Student: What surface does this antibody Fv cover on the acyl carrier protein AcpP?

The target: MSDIAERVKKIVIDHLGVDAEKVSEGASFIDDLGADSLDTVELVMAFEEEFGVEIPDDAADSILTVGDAVKFIEKAQA

The starting design: VH: EVQLQESGPSLVKPSQTLSLTCSVTGDSITSGLWNWIRKFPGNKLEYMGYILYGGSTYYNPSLESRISITRDTSKNQYYLQLNSVTTEDTATYFCARIGRYGSIAYWGQGTTLTVSS VL: QAVVTQESALTTSPGETVTLTCRSSTGAVTDLRRPNWVQEKPDHLFTGLIGGGGNRAPGVPARFSGSLIGDKAALTITGAQTEDEAIYFCALWHNDLFVFGGGTKLTVL

Folding the sequences together gives this model.
């Protein structure tokens, strides 16, 4: 649903301070959006809080792009 | 609710390896960012390094040749190993977890290590 | 490399407003440095007070606030209490690590 995608995008924009136009579903948090180690922890915490989900280590390692986050959250909330 | 507790020896001789354990309760170490920080005599704090969820480690460059941070997720513990200690490594050692807003929110009580002959 | 500088000591009185500052040798402190404020009470009792964006950690009293003032990070205690007597450290994010300041000893008389 684009609602989850829009909420993920807003969190990413707010936490990383990047232009909205750079936050496409294919955008890599580290390579495209400039996230560092602290950013990745803060993003995971923000996603868990916003969507009421738990993101275990295995899943967090697989969440490299904005689209990966959206897909995980969609599956976790299903 | 997250609680951290350091444990290990209080006295180590020069050239030996320091090994410390941080036991975590109230949260899982499989998420978040888990730190080792030390306080020297004279109130100076040094951020030693951390282990990130997924197991990646980041170390203070001044310690990089001597430090190792590892974890055991089944015991909910993470560890500090510091090789080739000298009297300059005498300090109180703390484990700590990054909390909301990237704050260094949760600290253990600390364990004091003396390096002496 | 990066040196983080704080006042060594400050004295205030109960009910007063006091501001502690945190300066970086590498330039003006911005929100990208994630200014952190940590309180140490006797017997190594450390508590994180303020994280990035000047946000209070959960459970921290509202009298503590974080901000940027000029080119420095600041911790303001509005209406200081006697239990606020402590050492306050700031930490700034630099190259994937925090760098601590030397700490400010706050005396409340």
């Amino acid at each position: 649903m684009s609602d989850i995608a829009e909420r993920v995008k807003k969190i990413v924009i707010d936490h990383l301070g990047v232009d909205a136009e750079k936050v496409s579903e294919g955008a890599s948090f580290i390579d495209d959006l400039g996230a560092d180690s602290l950013d990745t922890v803060e993003l995971v915490m923000a996603f868990e809080e916003e969507f009421g989900v738990e993101i275990p280590d295995d899943a967090a390692d697989s969440i490299l792009t904005v689209g990966d986050a959206v897909k995980f959250i969609e599956k976790a909330q299903a | 609710e997250v609680q951290l507790q350091e444990s290990g020896p209080s006295l180590v001789k020069p050239s030996q390896t320091l090994s410390l354990t941080c036991s975590v309760t109230g949260d899982s170490i499989t998420s978040g960012l888990w730190n080792w920080i030390r306080k020297f005599p004279g109130n100076k704090l040094e951020y030693m390094g951390y282990i990130l969820y997924g197991g990646s480690t980041y170390y203070n460059p001044s310690l990089e040749s001597r430090i190792s941070i590892t974890r055991d997720t089944s015991k909910n513990q993470y560890y500090l190993q510091l090789n080739s200690v000298t009297t300059e490594d005498t300090a109180t050692y703390f484990c700590a977890r990054i909390g909301r807003y990237g704050s260094i929110a949760y600290w253990g009580q600390g364990t004091t290590l003396t390096v002496s002959s | 490399q990066a040196v983080v500088t704080q006042e060594s000591a400050l004295t205030t009185s109960p009910g007063e407003t006091v501001t502690l500052t945190c300066r970086s040798s590498t330039g003006a402190v911005t929100d990208l440095r994630r200014p952190n404020w940590v309180q140490e009470k006797p017997d190594h009792l450390f508590t994180g007070l303020i994280g990035g964006g000047g946000n209070r950690a959960p459970g921290v009293p509202a009298r503590f606030s974080g901000s940027l003032i000029g080119d420095k990070a600041a911790l303001t205690i509005t209406g200081a209490q006697t239990e606020d007597e402590a050492i306050y450290f700031c930490a700034l994010w630099h190259n994937d690590l925090f760098v601590f300041g030397g700490g400010t000893k706050l005396t409340v008389l």

Tutor: A mostly helical, acidic face running from Asp36 to Glu49, with Leu38 and Val41 exposed among the charges, plus a neighbouring patch around Asp57 and Ala60. Binder residues carry VH or VL here, numbered sequentially along each chain; the rest are the target's. All structures and changes in binding are computed predictions, not measurements. Each variant is compared with the parent, the best design so far.

Student: What does VH Tyr50Trp do?

Tutor: It scores below the parent. The tyrosine, in CDR-H2, lies against Ser37 and hydrogen-bonds to it. Tryptophan is bulkier and lacks the hydroxyl, and the variant has no reliable pose.

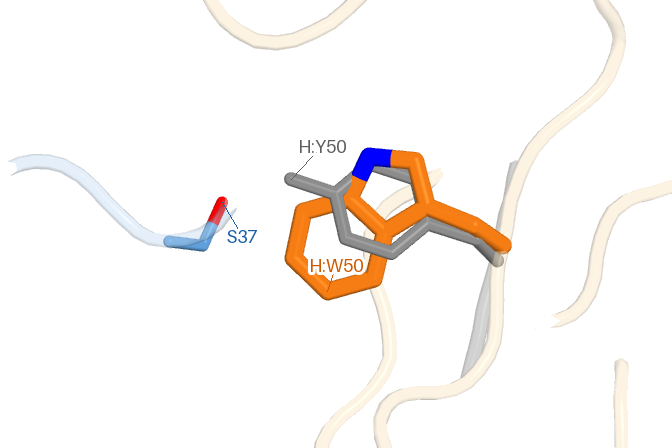
VH Tyr50Trp near Ser37, with the old side chain gray, the new one orange and target residues blue. Dashes in these pictures mark polar contacts in a single prediction; some don't hold up in repeat predictions, and the text doesn't count them.

Student: And VH Tyr50Leu?

Tutor: Also a predicted loss, with the pose again uncertain. Since larger and smaller replacements both fall short, tyrosine's reach and its bond to Ser37 probably matter.

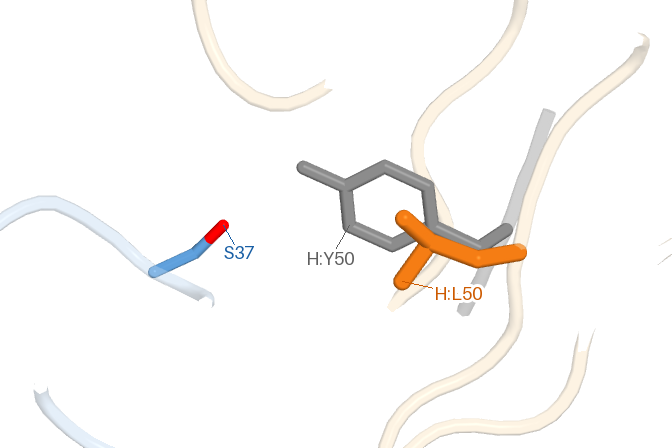
VH Tyr50Leu near Ser37.

Student: What about VH Gly54Arg + Tyr58Ser + Ile98Leu?

Tutor: The combination is predicted to weaken binding. In the parent, VH Gly54 grazes Asp61, VH Tyr58 hydrogen-bonds to Ser37, and VH Ile98 rests on Leu38. Serine may be too short to reach Ser37, but the new arrangement is unresolved and no mutation can be singled out.

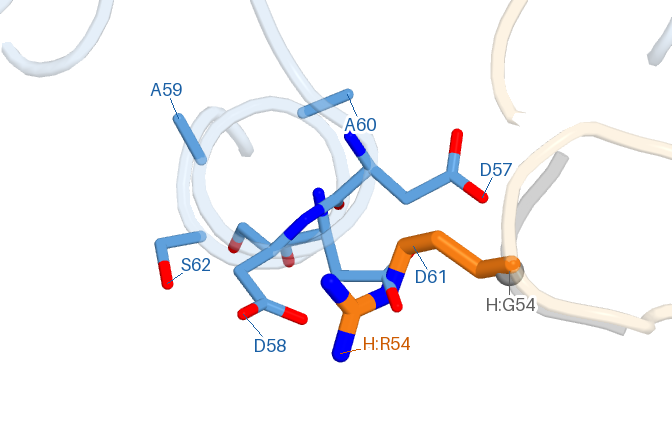
VH Gly54Arg, laid onto the parent's pose, with Asp57 through Ser62.

Student: VH Gly54Ala + Tyr58Pro + VL Phe98Leu?

Tutor: That is predicted to be damaging, and yields no dependable pose. Proline cannot offer tyrosine's bond to Ser37, and leucine shrinks the CDR-L3 side chain lying on Leu38. Either could contribute, as could the alanine.

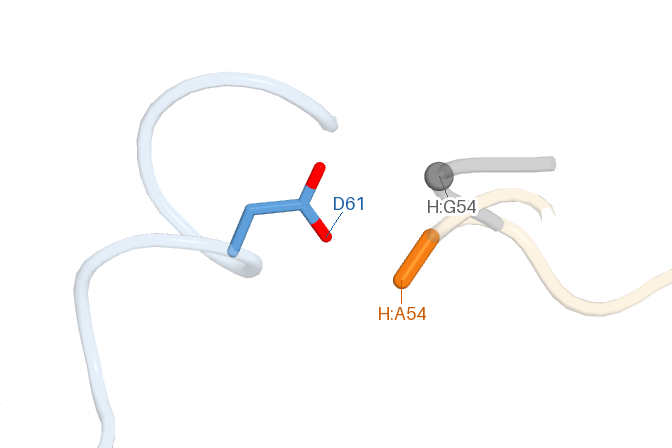
VH Gly54Ala, laid onto the parent's pose, near Asp61.

Student: How does VH Ile98Val fare alone?

Tutor: It is predicted to be tolerated, scoring level with the parent, which stays. The shorter valine only brushes Leu38, so close packing from this CDR-H3 position seems dispensable.

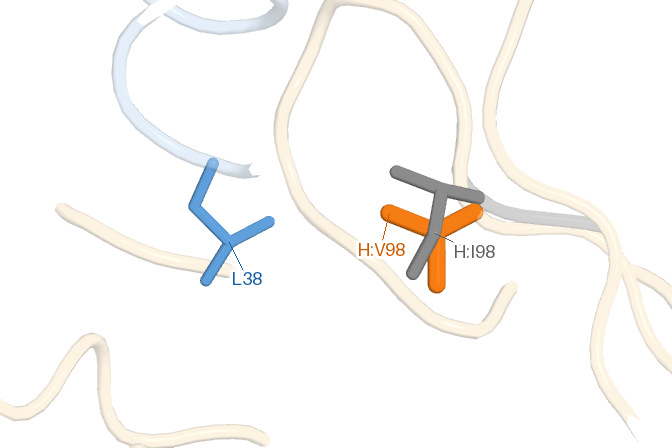
VH Ile98Val near Leu38, with the parent laid onto the new pose.

Student: And VH Thr30Ser + Ser31Met + Leu33Lys, in CDR-H1?

Tutor: A predicted loss. VH Thr30 sits against Asp57, VH Ser31 skims it, and VH Leu33 covers Leu38 and Val41. A charge on that hydrophobic pair is a plausible cost, though the mutations come together and their placement is uncertain.

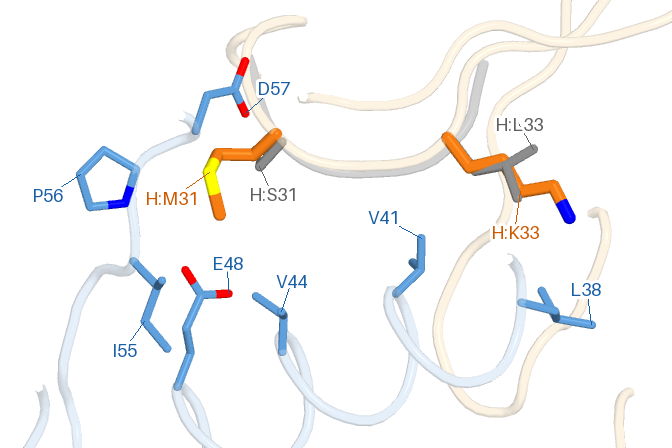
VH Leu33Lys and Ser31Met, laid onto the parent's pose, with target residues including Leu38, Val41 and Asp57.

Student: What happens with VH Ser56Arg?

Tutor: It scores above the parent and replaces it. The serine had no steady contact; arginine just reaches Ile30, while VH Tyr53 gains packing on Val44. Positive charge may suit this acidic target, but the arginine forms no salt bridge here, so the contacts explain little.

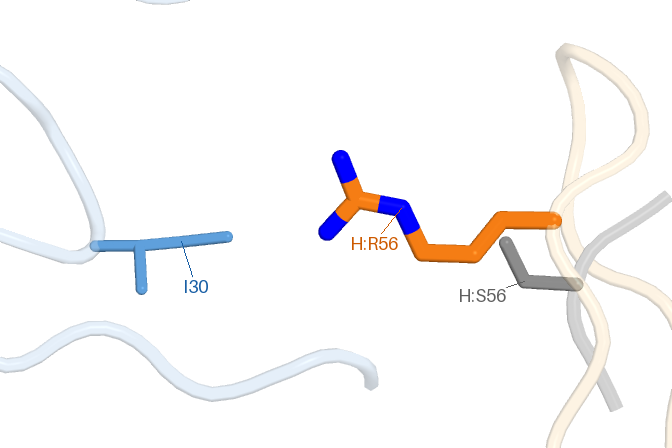
VH Ser56Arg near Ile30.

Student: Then VH Tyr53Val + Arg56Glu + Ile98Leu?

Tutor: A large predicted loss, with no trustworthy pose. VH Tyr53 spreads over Thr40, Val41, Val44 and Ala60, which valine could hardly match, and glutamate brings negative charge toward an acidic protein. Both are suspects, and the leucine cannot be excluded.

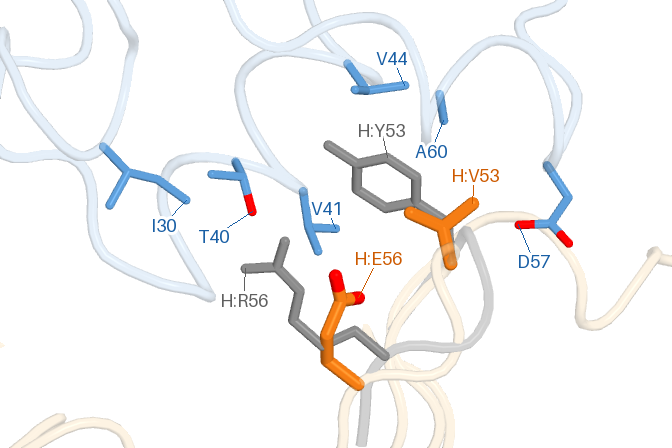
VH Tyr53Val and Arg56Glu with target residues including Ile30, Thr40, Val41, Val44 and Ala60.

Student: VH Thr30Tyr + Leu33Val + VL Arg34Phe?

Tutor: This scores far below the parent. VL Arg34, in CDR-L1, forms salt bridges with Asp36 and Asp39 and leans on Leu38; phenylalanine cannot pair with those acids. The VH mutations also alter residues touching Asp57 and Val41, and without a clear pose the causes remain entangled.

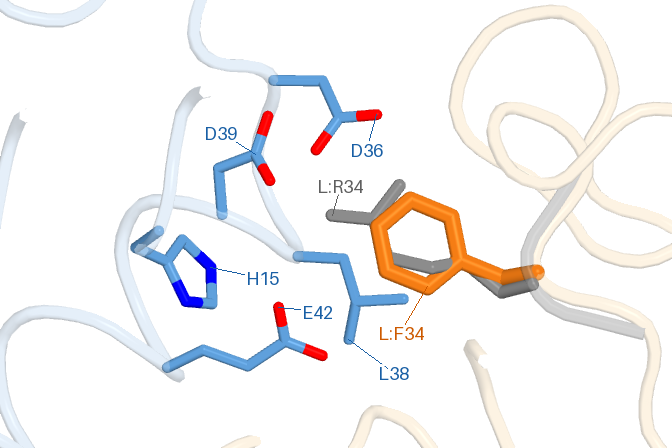
VL Arg34Phe, laid onto the parent's pose, with His15, Asp36, Leu38, Asp39 and Glu42.

Student: What does VH Leu33Glu do by itself?

Tutor: It is predicted to weaken binding greatly. The leucine packs against Val41, whereas the glutamate variant cannot be placed reliably. A carboxylate would presumably be poorly hydrated there and repelled by the surrounding acids.

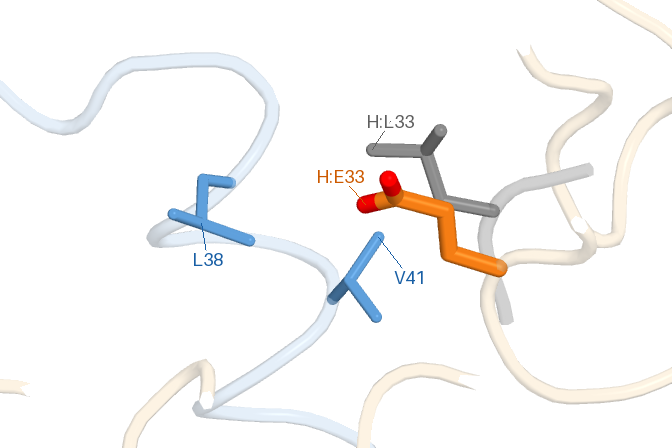
VH Leu33Glu near Leu38 and Val41.

Student: And VH Arg56Lys?

Tutor: The prediction is essentially unchanged, so arginine stays. Lysine trades the faint Ile30 contact for a salt bridge with Asp61, while VH Tyr53 loses Val44. These may offset each other; either positive residue seems to serve.

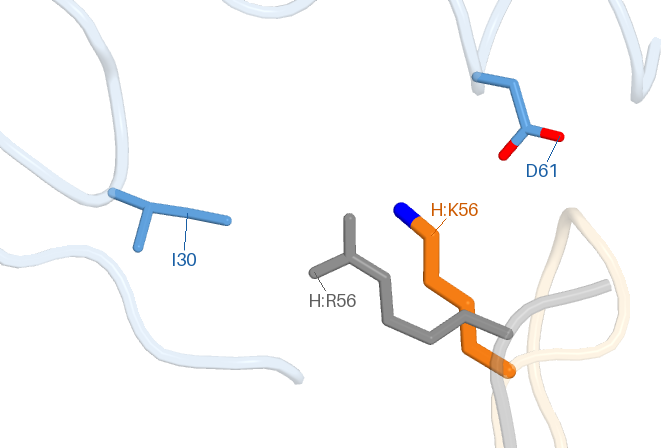
VH Arg56Lys with Ile30 and Asp61.

Student: How about VL Phe98Trp?

Tutor: It is predicted to be damaging. Phenylalanine nestles against Leu38, and the larger ring may not fit that space, although the pose is too uncertain to show it.

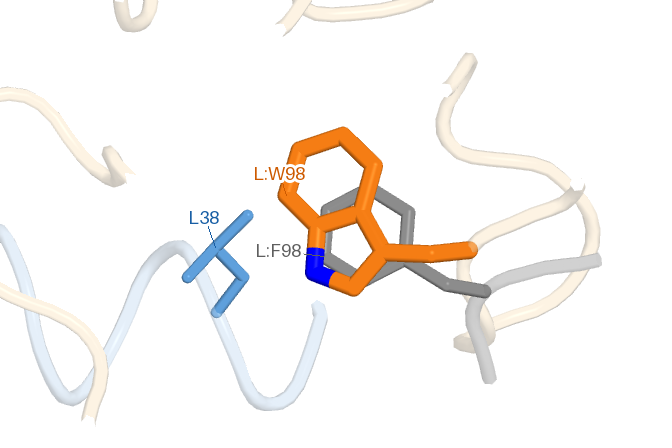
VL Phe98Trp near Leu38.

Student: VH Gly54His + Tyr58Trp + VL Phe98Arg?

Tutor: That scores far below the parent, without a settled pose. It adds bulk where glycine skirts Asp57 and Asp61, removes the tyrosine bonded to Ser37, and puts a charge in place of a ring on Leu38. Their separate costs are unknown.

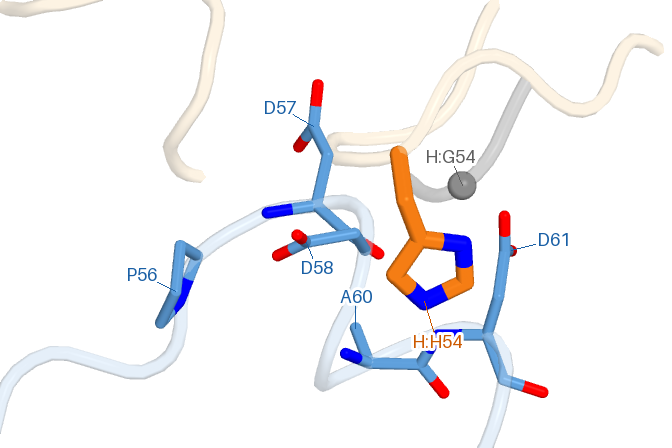
VH Gly54His, laid onto the parent's pose, with target residues including Asp57 and Asp61.

Student: What about VH Tyr58Leu alone?

Tutor: A predicted loss. The hydrogen bond to Ser37 disappears, and leucine makes no lasting contact instead. That suggests the tyrosine is useful, consistent with the earlier combinations that replaced it.

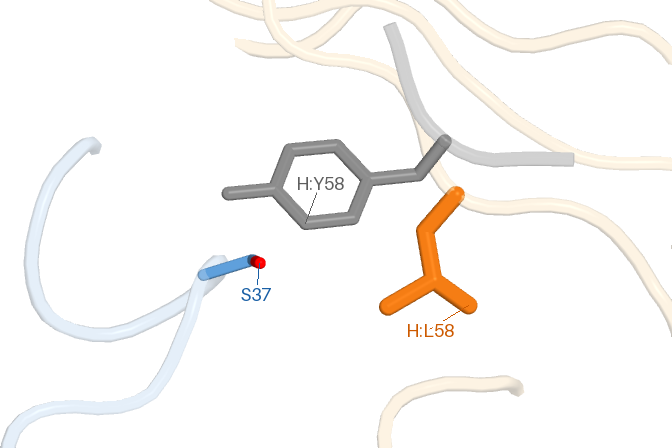
VH Tyr58Leu near Ser37.

Student: And VH Gly102Ser?

Tutor: It is predicted to strengthen binding greatly, and becomes the parent. The CDR-H3 glycine had a backbone hydrogen bond to Glu42. Serine also bonds to Glu42 and adds packing against it and Leu38. Elsewhere, VH Ser28 meets Asp57, while VH Thr30 bonds to the Asp57 backbone and touches Asp61. A small side chain may fill a gap and settle the wider interface.

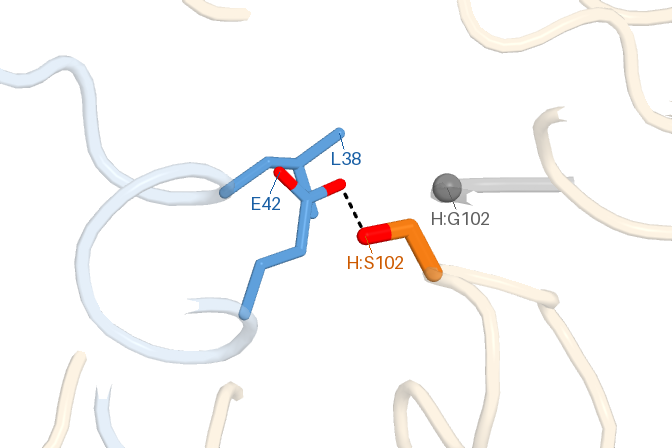
VH Gly102Ser with Leu38 and Glu42.

Student: What does VH Leu33Met + Leu52Ile + Tyr101His give?

Tutor: A predicted gain, and all are carried forward. Both leucines lie against Ser37 in this parent; now methionine covers Leu38 and Val41, and isoleucine meets Val41. VH His101 makes a backbone hydrogen bond to Glu42, where tyrosine had no steady contact. VH Tyr53 also bonds to Thr40, the VH Gly54 backbone to Asp57, and VH Arg56 pairs with Asp61, though the recently gained VH Ser28 and Thr30 contacts go. Better hydrophobic matching may help, but the credit is shared.

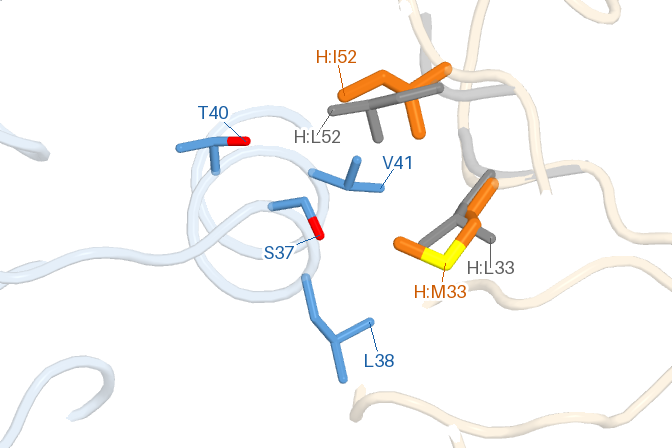
VH Leu33Met and Leu52Ile with Ser37, Leu38, Thr40 and Val41, the parent laid onto the new pose.

Student: And VH Tyr53His + Ile98Thr + VL Asp96Leu?

Tutor: The set is predicted to be advantageous and is kept. Histidine loses the bond to Thr40 but still packs on Thr40, Val41, Ala60 and Asp61. Threonine, like the isoleucine, only grazes Leu38. VL Asp96 bonded to Ser37 but sat close to Asp36, a like charge; leucine gives up that bond and rests against Asp36. Relieving repulsion is a reasonable explanation, though no variant isolates it.

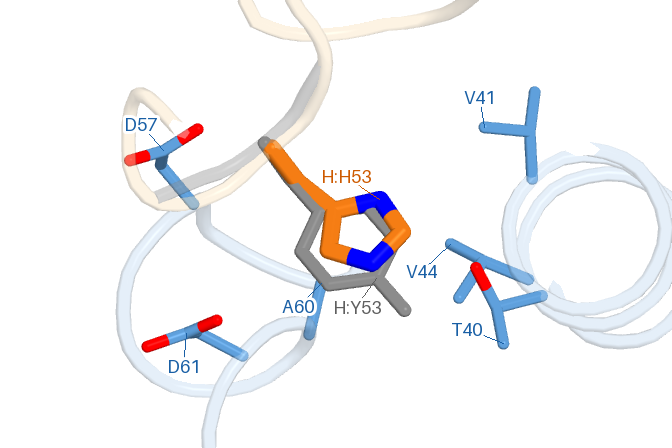
VH Tyr53His with Thr40, Val41, Val44, Asp57, Ala60 and Asp61.

Student: Which design is best overall?

Tutor: That last variant, which scores far above the start and has a confidently modelled interface. It carries VH Leu33Met + Leu52Ile + Tyr53His + Ser56Arg + Ile98Thr + Tyr101His + Gly102Ser and VL Asp96Leu.

Its sequence: VH: EVQLQESGPSLVKPSQTLSLTCSVTGDSITSGMWNWIRKFPGNKLEYMGYIIHGGRTYYNPSLESRISITRDTSKNQYYLQLNSVTTEDTATYFCARTGRHSSIAYWGQGTTLTVSS VL: QAVVTQESALTTSPGETVTLTCRSSTGAVTDLRRPNWVQEKPDHLFTGLIGGGGNRAPGVPARFSGSLIGDKAALTITGAQTEDEAIYFCALWHNLLFVFGGGTKLTVL

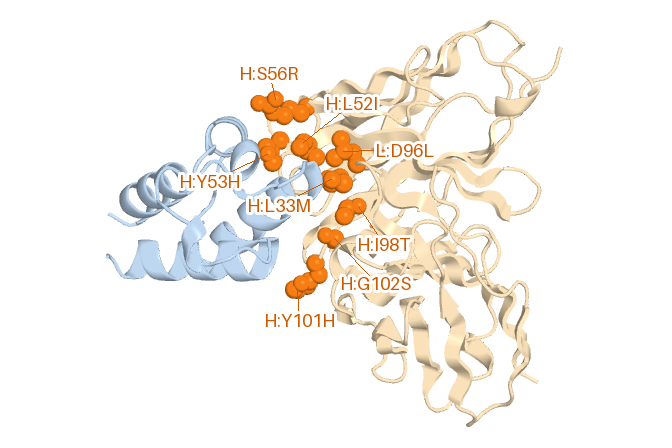
The final complex, with the target pale blue, the binder pale orange and side chains that differ from the start as orange spheres.

Student: So what does this target want from a binder?

Tutor: The predictions favor uncharged cover over Leu38 and Val41, supplied by VH Met33, VH Ile52, VL Trp93 and VL Phe98, with a ring at VH 53 reaching toward Ala60. They favor tyrosines at VH 50 and 58 beside Ser37, and a small serine at VH 102 between Leu38 and Glu42.

Around that centre, positive residues meet the acids: VL Arg34 with Asp39, VH Arg100 with Glu49, VH Arg56 with Asp61, and framework VH Arg71 with Asp57. Of those, only VH 56 is varied alone.

The predictions argue against charge at VH 33, especially negative charge, against extra bulk at VL 98, and against replacing either tyrosine beside Ser37. More tentatively, they favor keeping glycine at VH 54 and keeping acidic side chains away from Asp36.